The target was a cation diffusion facilitator family transporter from Rhodospirillales, possibly a single domain of it: MRSLGVLMDRELPDSERKRVREVVLSHPEARGLHDLRTRSTGTGEHIEFHLELDPDLTLARAHDITDDIEQHLRAAFPTAEFTIHQEPAGLEDERLDHRLRR
The starting design was an antibody Fv, with each chain numbered sequentially from its first residue: VH: QVQLVQSGGGLVQPGGSLRVSCAASGFSLSYLAMDWVRQAPGKGFEWVGRSTNFTTSPTTEYAASVRGRFTISRHTSEDLLYLELNTVKTEDTAVYFCARALFGDSDDRNYHPYLEIWGQGTMVTVSS VL: DIQMTQSPSSVSASVGDRVIITCRASQGIGSVLAWYQQKPGRAPRLLIYDASNLESGVPSRFSGRGSGTEFTLTINSLQPEDFATYYCQQGYGNTFTFGGGTKVEIK

This is the structural model for those sequences.
Amino acid sequence: MRSLGVLMDRELPDSERKRVREVVLSHPEARGLHDLRTRSTGTGEHIEFHLELDPDLTLARAHDITDDIEQHLRAAFPTAEFTIHQEPAGLEDERLDHRLRR
Amino acid sequence: QVQLVQSGGGLVQPGGSLRVSCAASGFSLSYLAMDWVRQAPGKGFEWVGRSTNFTTSPTTEYAASVRGRFTISRHTSEDLLYLELNTVKTEDTAVYFCARALFGDSDDRNYHPYLEIWGQGTMVTVSS
Amino acid sequence: DIQMTQSPSSVSASVGDRVIITCRASQGIGSVLAWYQQKPGRAPRLLIYDASNLESGVPSRFSGRGSGTEFTLTINSLQPEDFATYYCQQGYGNTFTFGGGTKVEIK
Repeated sequence: MRSLGVLMDRELPDSERKRVREVVLSHPEARGLHDLRTRSTGTGEHIEFHLELDPDLTLARAHDITDDIEQHLRAAFPTAEFTIHQEPAGLEDERLDHRLRR
Repeated sequence: QVQLVQSGGGLVQPGGSLRVSCAASGFSLSYLAMDWVRQAPGKGFEWVGRSTNFTTSPTTEYAASVRGRFTISRHTSEDLLYLELNTVKTEDTAVYFCARALFGDSDDRNYHPYLEIWGQGTMVTVSS
Repeated sequence: DIQMTQSPSSVSASVGDRVIITCRASQGIGSVLAWYQQKPGRAPRLLIYDASNLESGVPSRFSGRGSGTEFTLTINSLQPEDFATYYCQQGYGNTFTFGGGTKVEIK
């Protein structure tokens, strides 16, 4: 049994996790998001996830998109720290991704 | 409370112009995709367009039925979303809703915007 | 665009009845489907997303099933507040498309 008054490090509520997805996936180049891990601390939040991007993007373009998304996340969660892992989209769903690109 | 409050609308003649407004309350629209959908009398819903506020992508997208005639814009410091209807036709008669997008719980899908928060709707009537 | 066909267009039911609404897509859409409830003069309310996930605050008597091209919304034990029009919506393609609606009326 947990006391609500003493728990500091836990996942953000489902509504806040949905807000993270909404900010990230609102970017048209964000192909997907997975392994979202969130923690609420006494002073803020830690938000970590994998951002799926088109594997044919240049490194510079991928960086610019990620920075753009992170700026929006910082505005939405001003006390949070972010760890964003870039990944190529479509590795797990190669056949589906091929049909969707057509 | 999180809500979208709409204003504007009314009667407009074919070929005319009209603005519908949508105000976000309890959240900032500057971080989120926002959508416009419409419901013609006796019909279902039709997606009209989407607005984002990213610098690395186009900020608007439109359904083919309205592209070139409608414009979506934002006043981000006021948390306002606009739909400007230009060169209107009688088939544009509908209730217009603004909505905040929700992307599903699937971490690997970027095709799944649903509409979680809706404005109350604004009637636009195009008639002479 | 992907066409969404709902059936039936209307159903008359009594409080306590089980109501089933079907939505069919013109091509495969995976699980990318939502269900909305709309009462007259009101904005729609999201009930179910990703075909089967219940939105927060929606009663558990609502459930969704399906994938690919055929989807159902089930209301287990209809309540007075459930008399409304229900719409499905897909977001798989380049645009959202909606079903034509199913009106649930009191018998």
The structures and the effects on binding described here were all computed from a structural model, not measured; they are likely, but unverified.

The first design carried asparagine in place of Phe103 of VH, and it was predicted to fall far short of the template in binding the target. Phe103 sits in CDR-H3, where it packed against Leu25 and Ser26 of the target. With asparagine there, the model could not place the interface with confidence, so no replacement contacts can be described. A likely reason is that a small polar side chain cannot supply the aromatic surface that had covered Leu25. The template was unchanged.

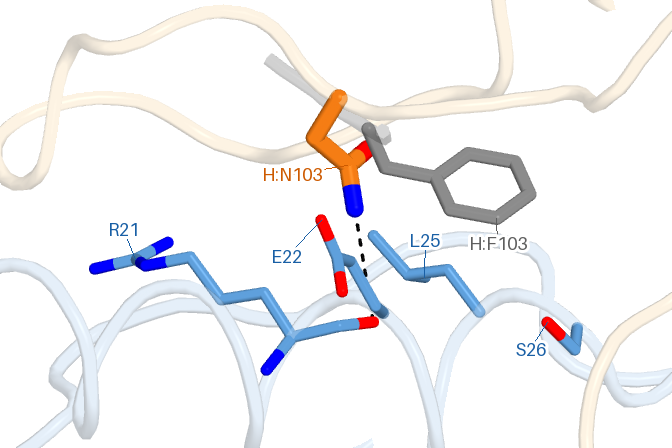
Close-up of asparagine in place of Phe103 of VH, with the old side chain gray, the new one orange, and target residues Arg21, Glu22, Leu25 and Ser26 blue. Throughout, dashed lines are the polar contacts of just the one model drawn; the text counts only contacts that most of the models share.

The second design had isoleucine in place of Phe103 of VH; modelled in complex with the target, it was seemingly a much weaker binder. The same contacts with Leu25 and Ser26 were at stake, and again no dependable arrangement emerged. Isoleucine is hydrophobic, so greasiness alone was apparently not enough at this position. The flat, larger aromatic ring probably mattered too. Phe103 stayed in the template.

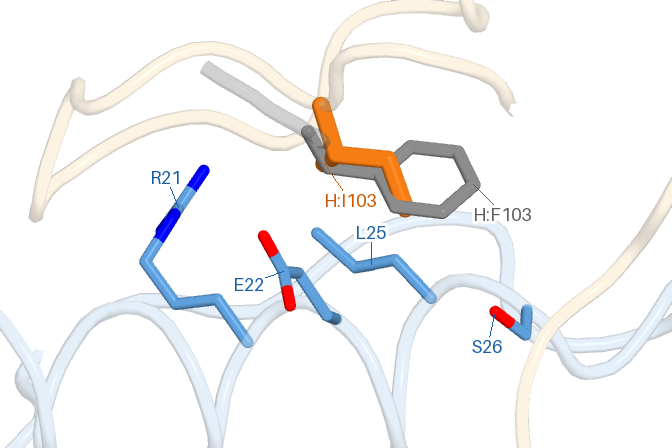
Close-up of isoleucine in place of Phe103 of VH, near target residues Arg21, Glu22, Leu25 and Ser26.

The third design combined three VH replacements: tyrosine in place of Thr52, leucine in place of Thr56 and isoleucine in place of Tyr111. It looked like a far worse binder than the template in the predictions. Thr56, in CDR-H2, had the most to lose: it hydrogen-bonded to His27 and Asp68 of the target, its backbone reached Arg61 and Asp68, and it packed on Asp64, Ile65 and Asp68. Thr52, also in CDR-H2, only grazed Ser26, and Tyr111, in CDR-H3, had no steady contact. Leucine cannot hydrogen-bond through its side chain, which may have hurt, but the three replacements were not separated. The model settled on no reliable interface, and the template stood.

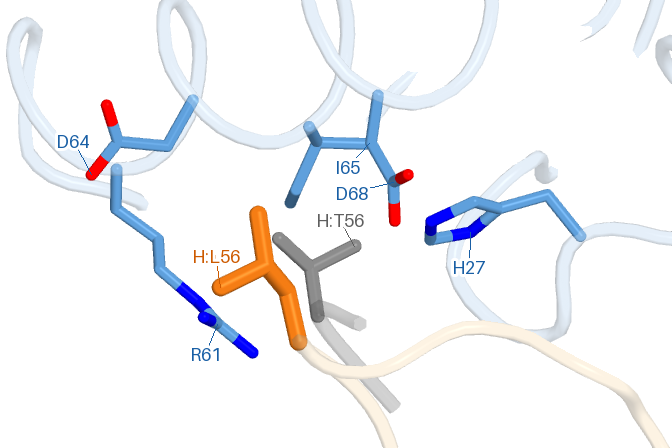
Close-up of leucine in place of Thr56 of VH, near target residues His27, Arg61, Asp64, Ile65 and Asp68.

The fourth design introduced tyrosine in place of Ala33, glutamine in place of Phe54 and arginine in place of Glu116, all in VH, and together they were predicted to impair binding severely. Ala33, in CDR-H1, packed on Ser26 of the target and hydrogen-bonded to it through its backbone. Phe54, in CDR-H2, covered Ser26, His27, Asp68, Ile69 and His72. Glu116, in CDR-H3, lay near the like-charged Glu22. Any gain from removing that repulsion did not rescue the group. Losing the Phe54 ring is a plausible cause, though the blame cannot be assigned. The template was kept.

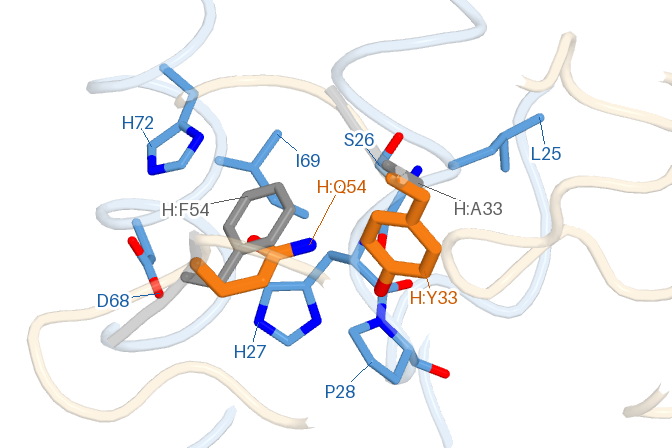
Close-up of glutamine in place of Phe54 and tyrosine in place of Ala33 of VH, laid onto the earlier design's pose, near target residues Leu25, Ser26, His27, Pro28, Asp68, Ile69 and His72.

The fifth design carried phenylalanine in place of Tyr31, phenylalanine in place of Leu102 and leucine in place of Asp107, all in VH, and it was predicted to match the template in binding the target. Tyr31, in CDR-H1, had hydrogen-bonded to the backbone of Ala75 and packed on Ala75 and Ala76. Phe31 gave up that bond but also packed on Val23 and His72. In CDR-H3, residue 102 kept its packing on Lys18, while Leu107 lost the salt bridge of Asp107 with the target's Arg21. The pose shifted, and a salt bridge from VL Glu55 to Lys18 disappeared. Wider hydrophobic packing may have offset the lost polar contacts. With no predicted gain, the template did not change.

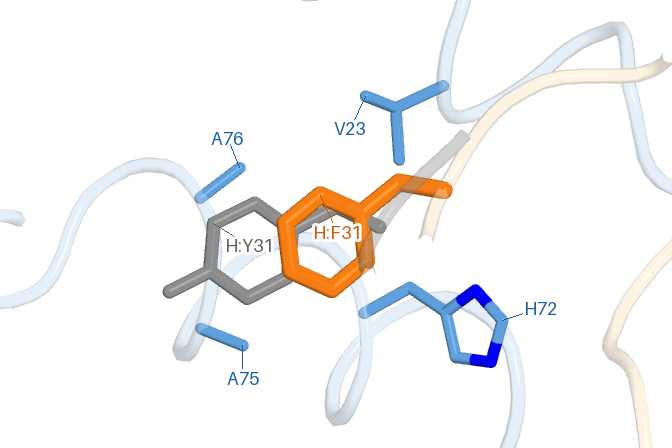
Close-up of phenylalanine in place of Tyr31 of VH, near target residues Val23, His72, Ala75 and Ala76.

The sixth design had tyrosine in place of Phe103 of VH, and in the modelled complex it was seemingly a stronger binder. Tyr103 packed on Leu25 and Ser26 just as Phe103 had. The pose shifted around it: Arg109 of VH gained a hydrogen bond to the backbone of Ala30 and packing on Arg31, while Ala33 lost its contacts with Ser26, and Asp107 lost a backbone hydrogen bond with His34. Tyrosine probably suited the site because it kept the aromatic ring that asparagine and isoleucine lacked. Why it surpassed phenylalanine is less clear from these mixed contacts. It was carried forward as the new template.

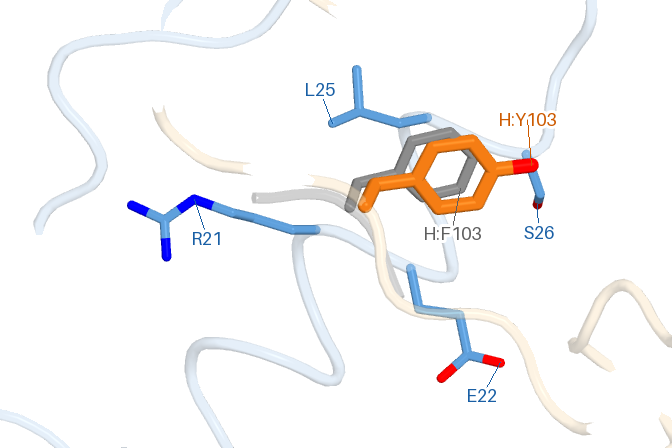
Close-up of tyrosine in place of Phe103 of VH, near target residues Arg21, Glu22, Leu25 and Ser26.

The seventh design, with leucine in place of Phe54 of VH, looked like a far worse binder than the new template in the predictions. Phe54 sits in CDR-H2 and spanned Ser26, His27, Asp68, Ile69 and His72 of the target. Once leucine took its place, the model gave no trustworthy interface. Leucine is hydrophobic but smaller and not aromatic, so it probably could not cover so broad a patch. Because this replacement was made alone, it showed the predicted sensitivity of position 54 directly. Phe54 was retained.

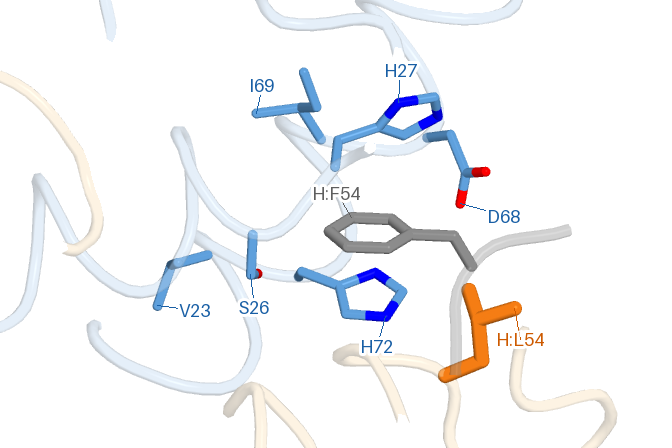
Close-up of leucine in place of Phe54 of VH, laid onto the earlier design's pose, near target residues Val23, Ser26, His27, Asp68, Ile69 and His72.

In the eighth design, histidine in place of Tyr31 of VH was predicted to improve binding to the target. In this template, Tyr31 packed on Val23, His72, Ala75 and Ala76. His31 kept all of these but Ala75 and added a hydrogen bond to His72. As the pose shifted, Ala33 of VH regained its backbone hydrogen bond and packing with Ser26, and Thr52 packed on Pro28. Leu102 let go of Lys18, and Arg109 lost its bond to Ala30. Histidine likely suited the spot by combining a flat ring with polarity facing His72. This design became the template.

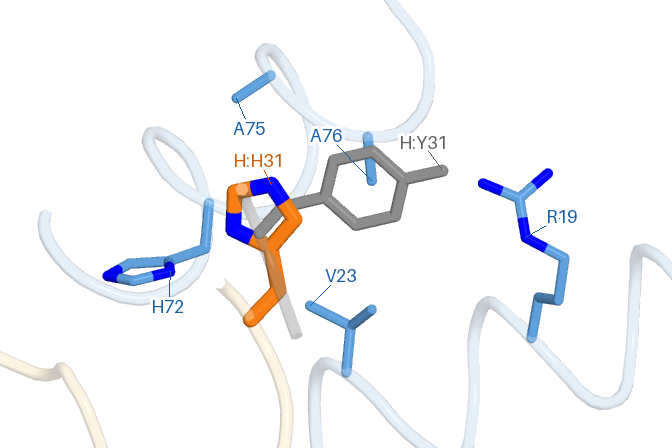
Close-up of histidine in place of Tyr31 of VH, near target residues Arg19, Val23, His72, Ala75 and Ala76.

The ninth design carried tyrosine in place of Thr52 of VH, and it was predicted to underperform the template by a wide margin. Thr52, in CDR-H2, packed on Pro28 of the target. No credible placement was found for the tyrosine version. The likeliest explanation is size: tyrosine is much bulkier than threonine, and the neighboring contacts may have left no room for it. The same replacement had appeared earlier in a failing group, and here it fared badly by itself. Thr52 remained.

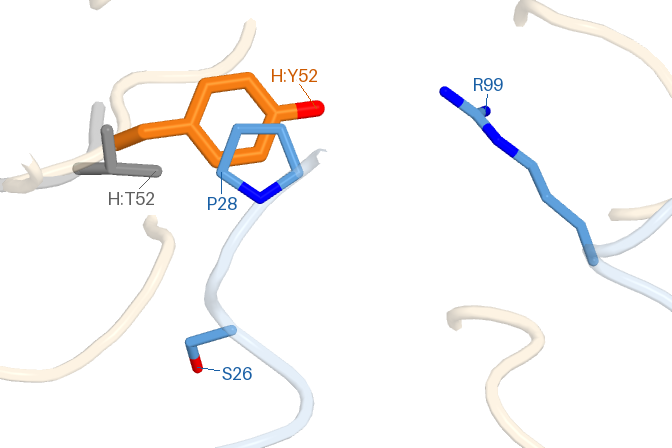
Close-up of tyrosine in place of Thr52 of VH, near target residues Ser26, Pro28 and Arg99.

The tenth design combined proline in place of Asn53, lysine in place of Thr55 and serine in place of Thr56, all in CDR-H2 of VH; modelled with the target, it was seemingly a stronger binder. Pro53 kept the backbone hydrogen bond to His72 and the packing on it. Lys55 kept its backbone bond to Asp68 but lost the side-chain one. Ser56 preserved the hydrogen bonds to His27, Arg61 and Asp68 while giving up packing on Asp64 and Ile65. Elsewhere in VH, Ser57 gained a hydrogen bond to Arg61, and His31 packed on Ala75. Serine's hydroxyl probably explains why the polar network survived, but the gain belongs to the group. All three replacements entered the template.

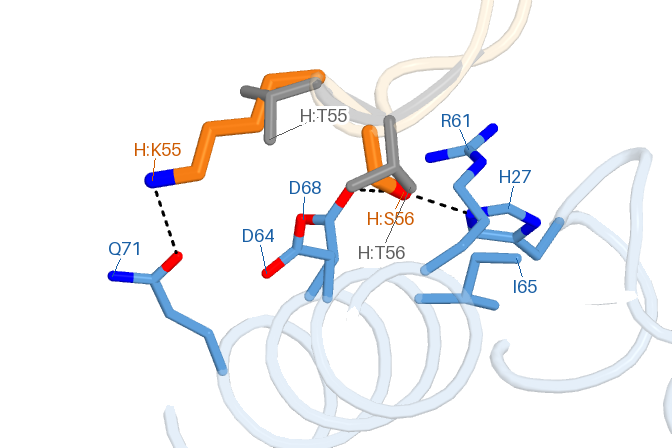
Close-up of serine in place of Thr56 and lysine in place of Thr55 of VH, near target residues His27, Arg61, Asp64, Ile65, Asp68 and Gln71.

The eleventh design put tyrosine in place of Leu32, isoleucine in place of Leu102 and valine in place of Arg109, all in VH, and it looked like a far worse binder than the template in the predictions. Leu32, in CDR-H1, packed on Glu22 and Val23 of the target. In CDR-H3, Leu102 packed on Lys18, and Arg109 made only marginal contact with Arg31 and Gly32. None of the three newcomers could be placed reliably. Tyrosine's extra bulk at position 32 may have contributed, but nothing here isolates it. The template was left alone.

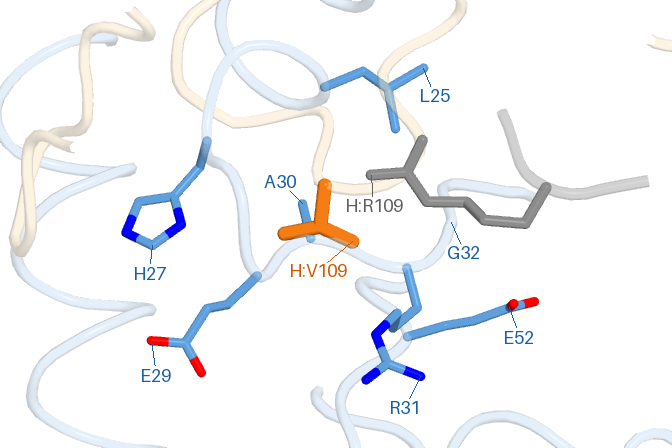
Close-up of valine in place of Arg109 of VH, laid onto the earlier design's pose, near target residues Leu25, His27, Glu29, Ala30, Arg31, Gly32 and Glu52.

In the twelfth design, aspartate in place of Tyr111 of VH was predicted to have no real effect on binding. Tyr111, in CDR-H3, packed on Arg31 of the target, and Asp111 did the same. Opposite charges might be expected to help here, but no salt bridge appeared in the model. The unchanged contact fits the unchanged prediction. Tyr111 stayed in the template.

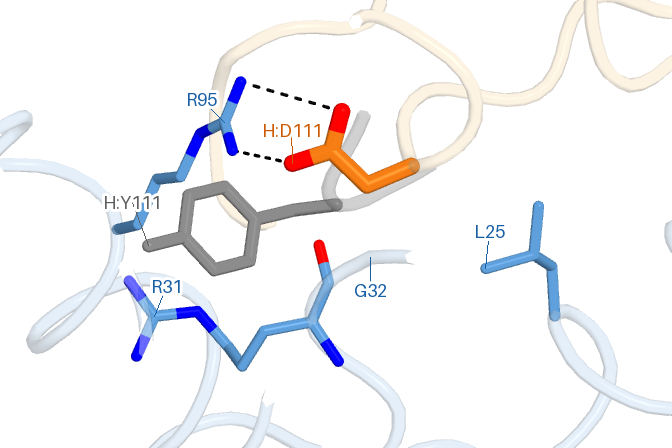
Close-up of aspartate in place of Tyr111 of VH, with the old binder laid onto the new pose, near target residues Leu25, Arg31, Gly32 and Arg95.

The thirteenth design carried glycine in place of Pro53 of VH, and it was predicted to do far worse than the template. Pro53 packed on His72 of the target and hydrogen-bonded to it through its backbone. The glycine version gave no interface worth trusting. Glycine has no side chain to pack and makes the chain more flexible, which probably cost both contacts their support. Pro53 was kept.

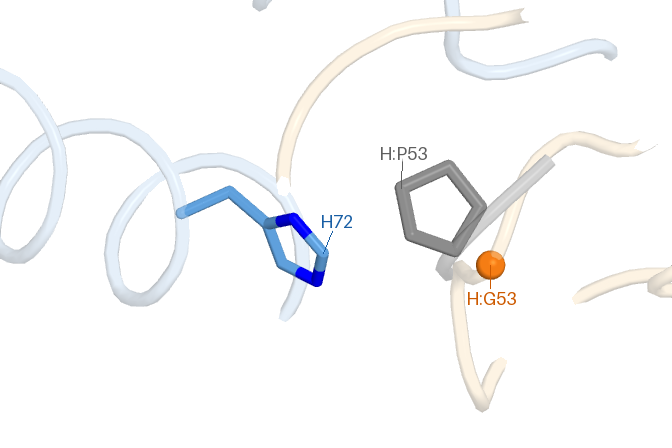
Close-up of glycine in place of Pro53 of VH, near target residue His72.

The fourteenth design had arginine in place of Leu32 of VH, and in the modelled complex it was seemingly a much weaker binder. Leu32 had packed on Glu22 and Val23. Arg32 formed a salt bridge with Glu22 and still packed on it, but lost Val23. The pose shifted, His31 no longer packed on Ala75 or Ala76, and Ala33 lost its backbone hydrogen bond to Ser26. The new charge pair apparently did not repay the lost hydrophobic contacts around it. Leu32 stayed.

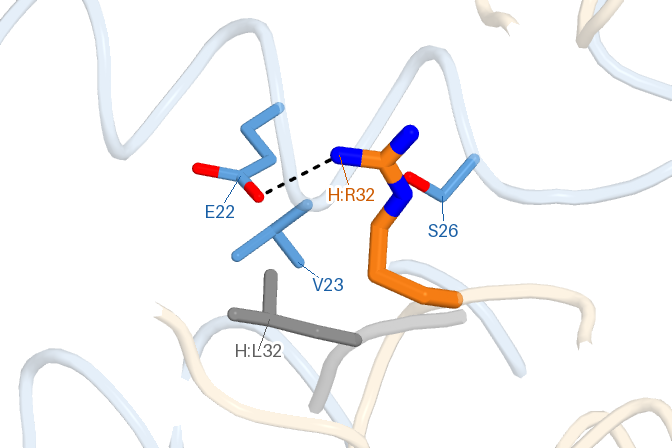
Close-up of arginine in place of Leu32 of VH, near target residues Glu22, Val23 and Ser26.

The fifteenth design combined proline in place of His31, aspartate in place of Phe54 and tryptophan in place of Asp108, all in VH, and it looked like a far worse binder than the template in the predictions. His31 packed on Val23, His72, Ala75 and Ala76 and hydrogen-bonded to His72; Phe54 covered its broad patch from Ser26 to His72. Asp108, in CDR-H3, touched nothing steadily. The model found no convincing arrangement. Aspartate in place of an aromatic ring, close to the target's own Asp68, was probably unfavorable, though the shares of the three cannot be told apart. The template held.

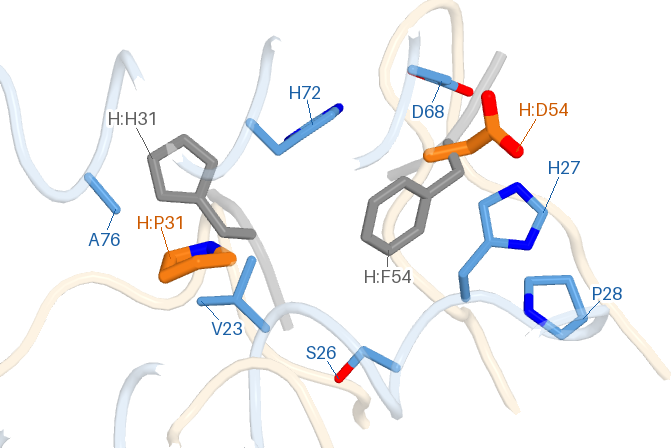
Close-up of proline in place of His31 and aspartate in place of Phe54 of VH, laid onto the earlier design's pose, near target residues Val23, Ser26, His27, Pro28, Asp68, His72 and Ala76.

In the sixteenth design, phenylalanine in place of His31, histidine in place of Pro53 and alanine in place of Tyr103, all in VH, were together predicted to impair binding greatly. By this stage Tyr103 packed on Leu25 and Ser26 and also hydrogen-bonded to the backbone of Leu25. Alanine can offer neither the ring nor the hydroxyl, a likely contributor to the loss. The other two replacements disturbed contacts with His72, and no dependable pose was left to compare. The template was unchanged.

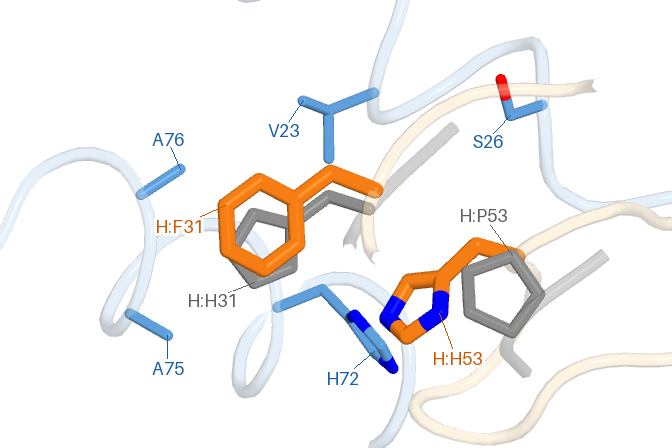
Close-up of phenylalanine in place of His31 and histidine in place of Pro53 of VH, laid onto the earlier design's pose, near target residues Val23, Ser26, His72, Ala75 and Ala76.

The seventeenth design carried tyrosine in place of Asp107 of VH, and it was predicted to match the template in binding the target. In this template, Asp107, in CDR-H3, no longer made a steady contact with the target, and neither did Tyr107. Ser56 of VH gained packing on Asp64, with no clear predicted benefit. A side chain outside the contact surface would be expected to matter little. Asp107 was retained.

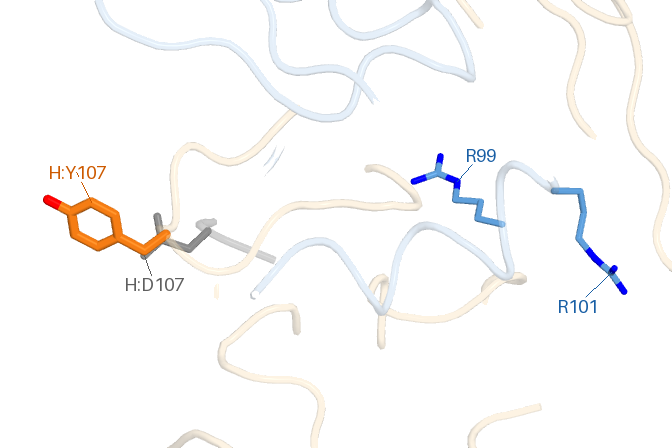
Close-up of tyrosine in place of Asp107 of VH, near target residues Arg99 and Arg101.

The eighteenth design had serine in place of Gly30 of VL, and in the modelled complex it was seemingly no different as a binder. Gly30 lies in CDR-L1 and made no steady contact with the target; Ser30 made none either. So small a change away from the interface gave the model little to respond to. Gly30 stayed.

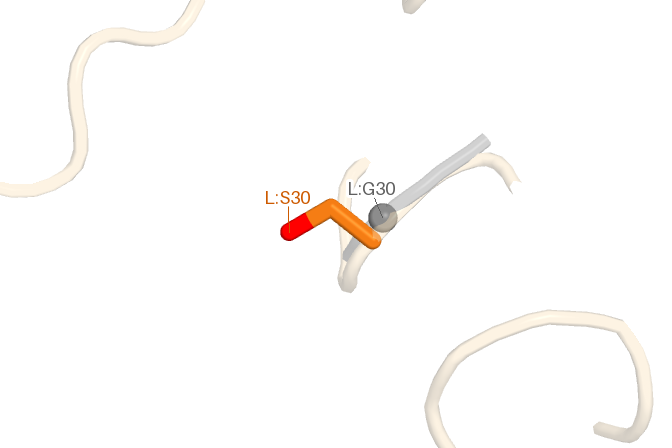
Close-up of serine in place of Gly30 of VL, with the old binder laid onto the new pose and no target residue close enough to be drawn.

The best design overall was therefore the template set by the tenth design, with His31, Pro53, Lys55, Ser56 and Tyr103 in VH and VL unchanged. It was predicted to bind far better than the starting design: VH: QVQLVQSGGGLVQPGGSLRVSCAASGFSLSHLAMDWVRQAPGKGFEWVGRSTPFKSSPTTEYAASVRGRFTISRHTSEDLLYLELNTVKTEDTAVYFCARALYGDSDDRNYHPYLEIWGQGTMVTVSS VL: DIQMTQSPSSVSASVGDRVIITCRASQGIGSVLAWYQQKPGRAPRLLIYDASNLESGVPSRFSGRGSGTEFTLTINSLQPEDFATYYCQQGYGNTFTFGGGTKVEIK

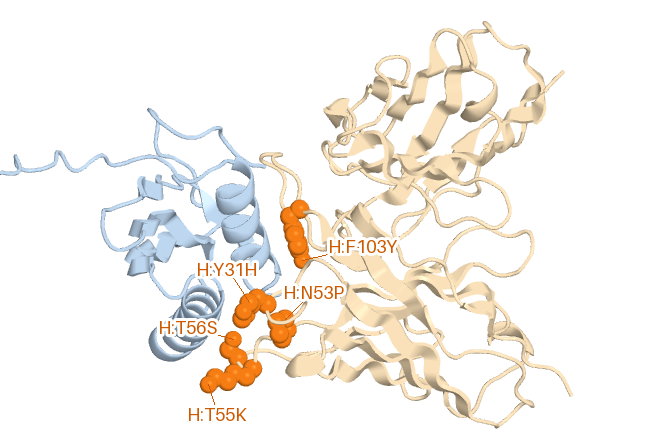
The whole final complex, with the target pale blue, the binder pale orange, and the side chains that differ from the start shown as orange spheres.

For this target, the predictions favor a VH-led interface; the final model listed no VL contacts. Position 103 wants an aromatic side chain, with tyrosine preferred over phenylalanine, to cover Leu25 and Ser26. Asparagine and isoleucine each failed there alone. Position 54 wants phenylalanine across Ser26, His27, Asp68, Ile69 and His72, and even leucine was too great a departure. Position 31 favors histidine, which packs beside Val23 and the alanines and bonds to His72. Position 32 favors leucine against Val23, and a charge aimed at Glu22 was a poor exchange.

In CDR-H2, position 52 should stay small, since tyrosine failed alone. Position 53 favors proline over glycine. Serine at position 56 kept the hydrogen bonds to His27, Arg61 and Asp68, whereas leucine appeared only in a failing group. Lysine at 55 was acceptable within a successful group, but its own contribution is unknown. Positions 107 and 111 of VH and 30 of VL tolerated the single replacements tried, so they offer freedom more than predicted gain. Above all, the predictions advise against trading the aromatic and hydrophobic core for small, polar or charged side chains.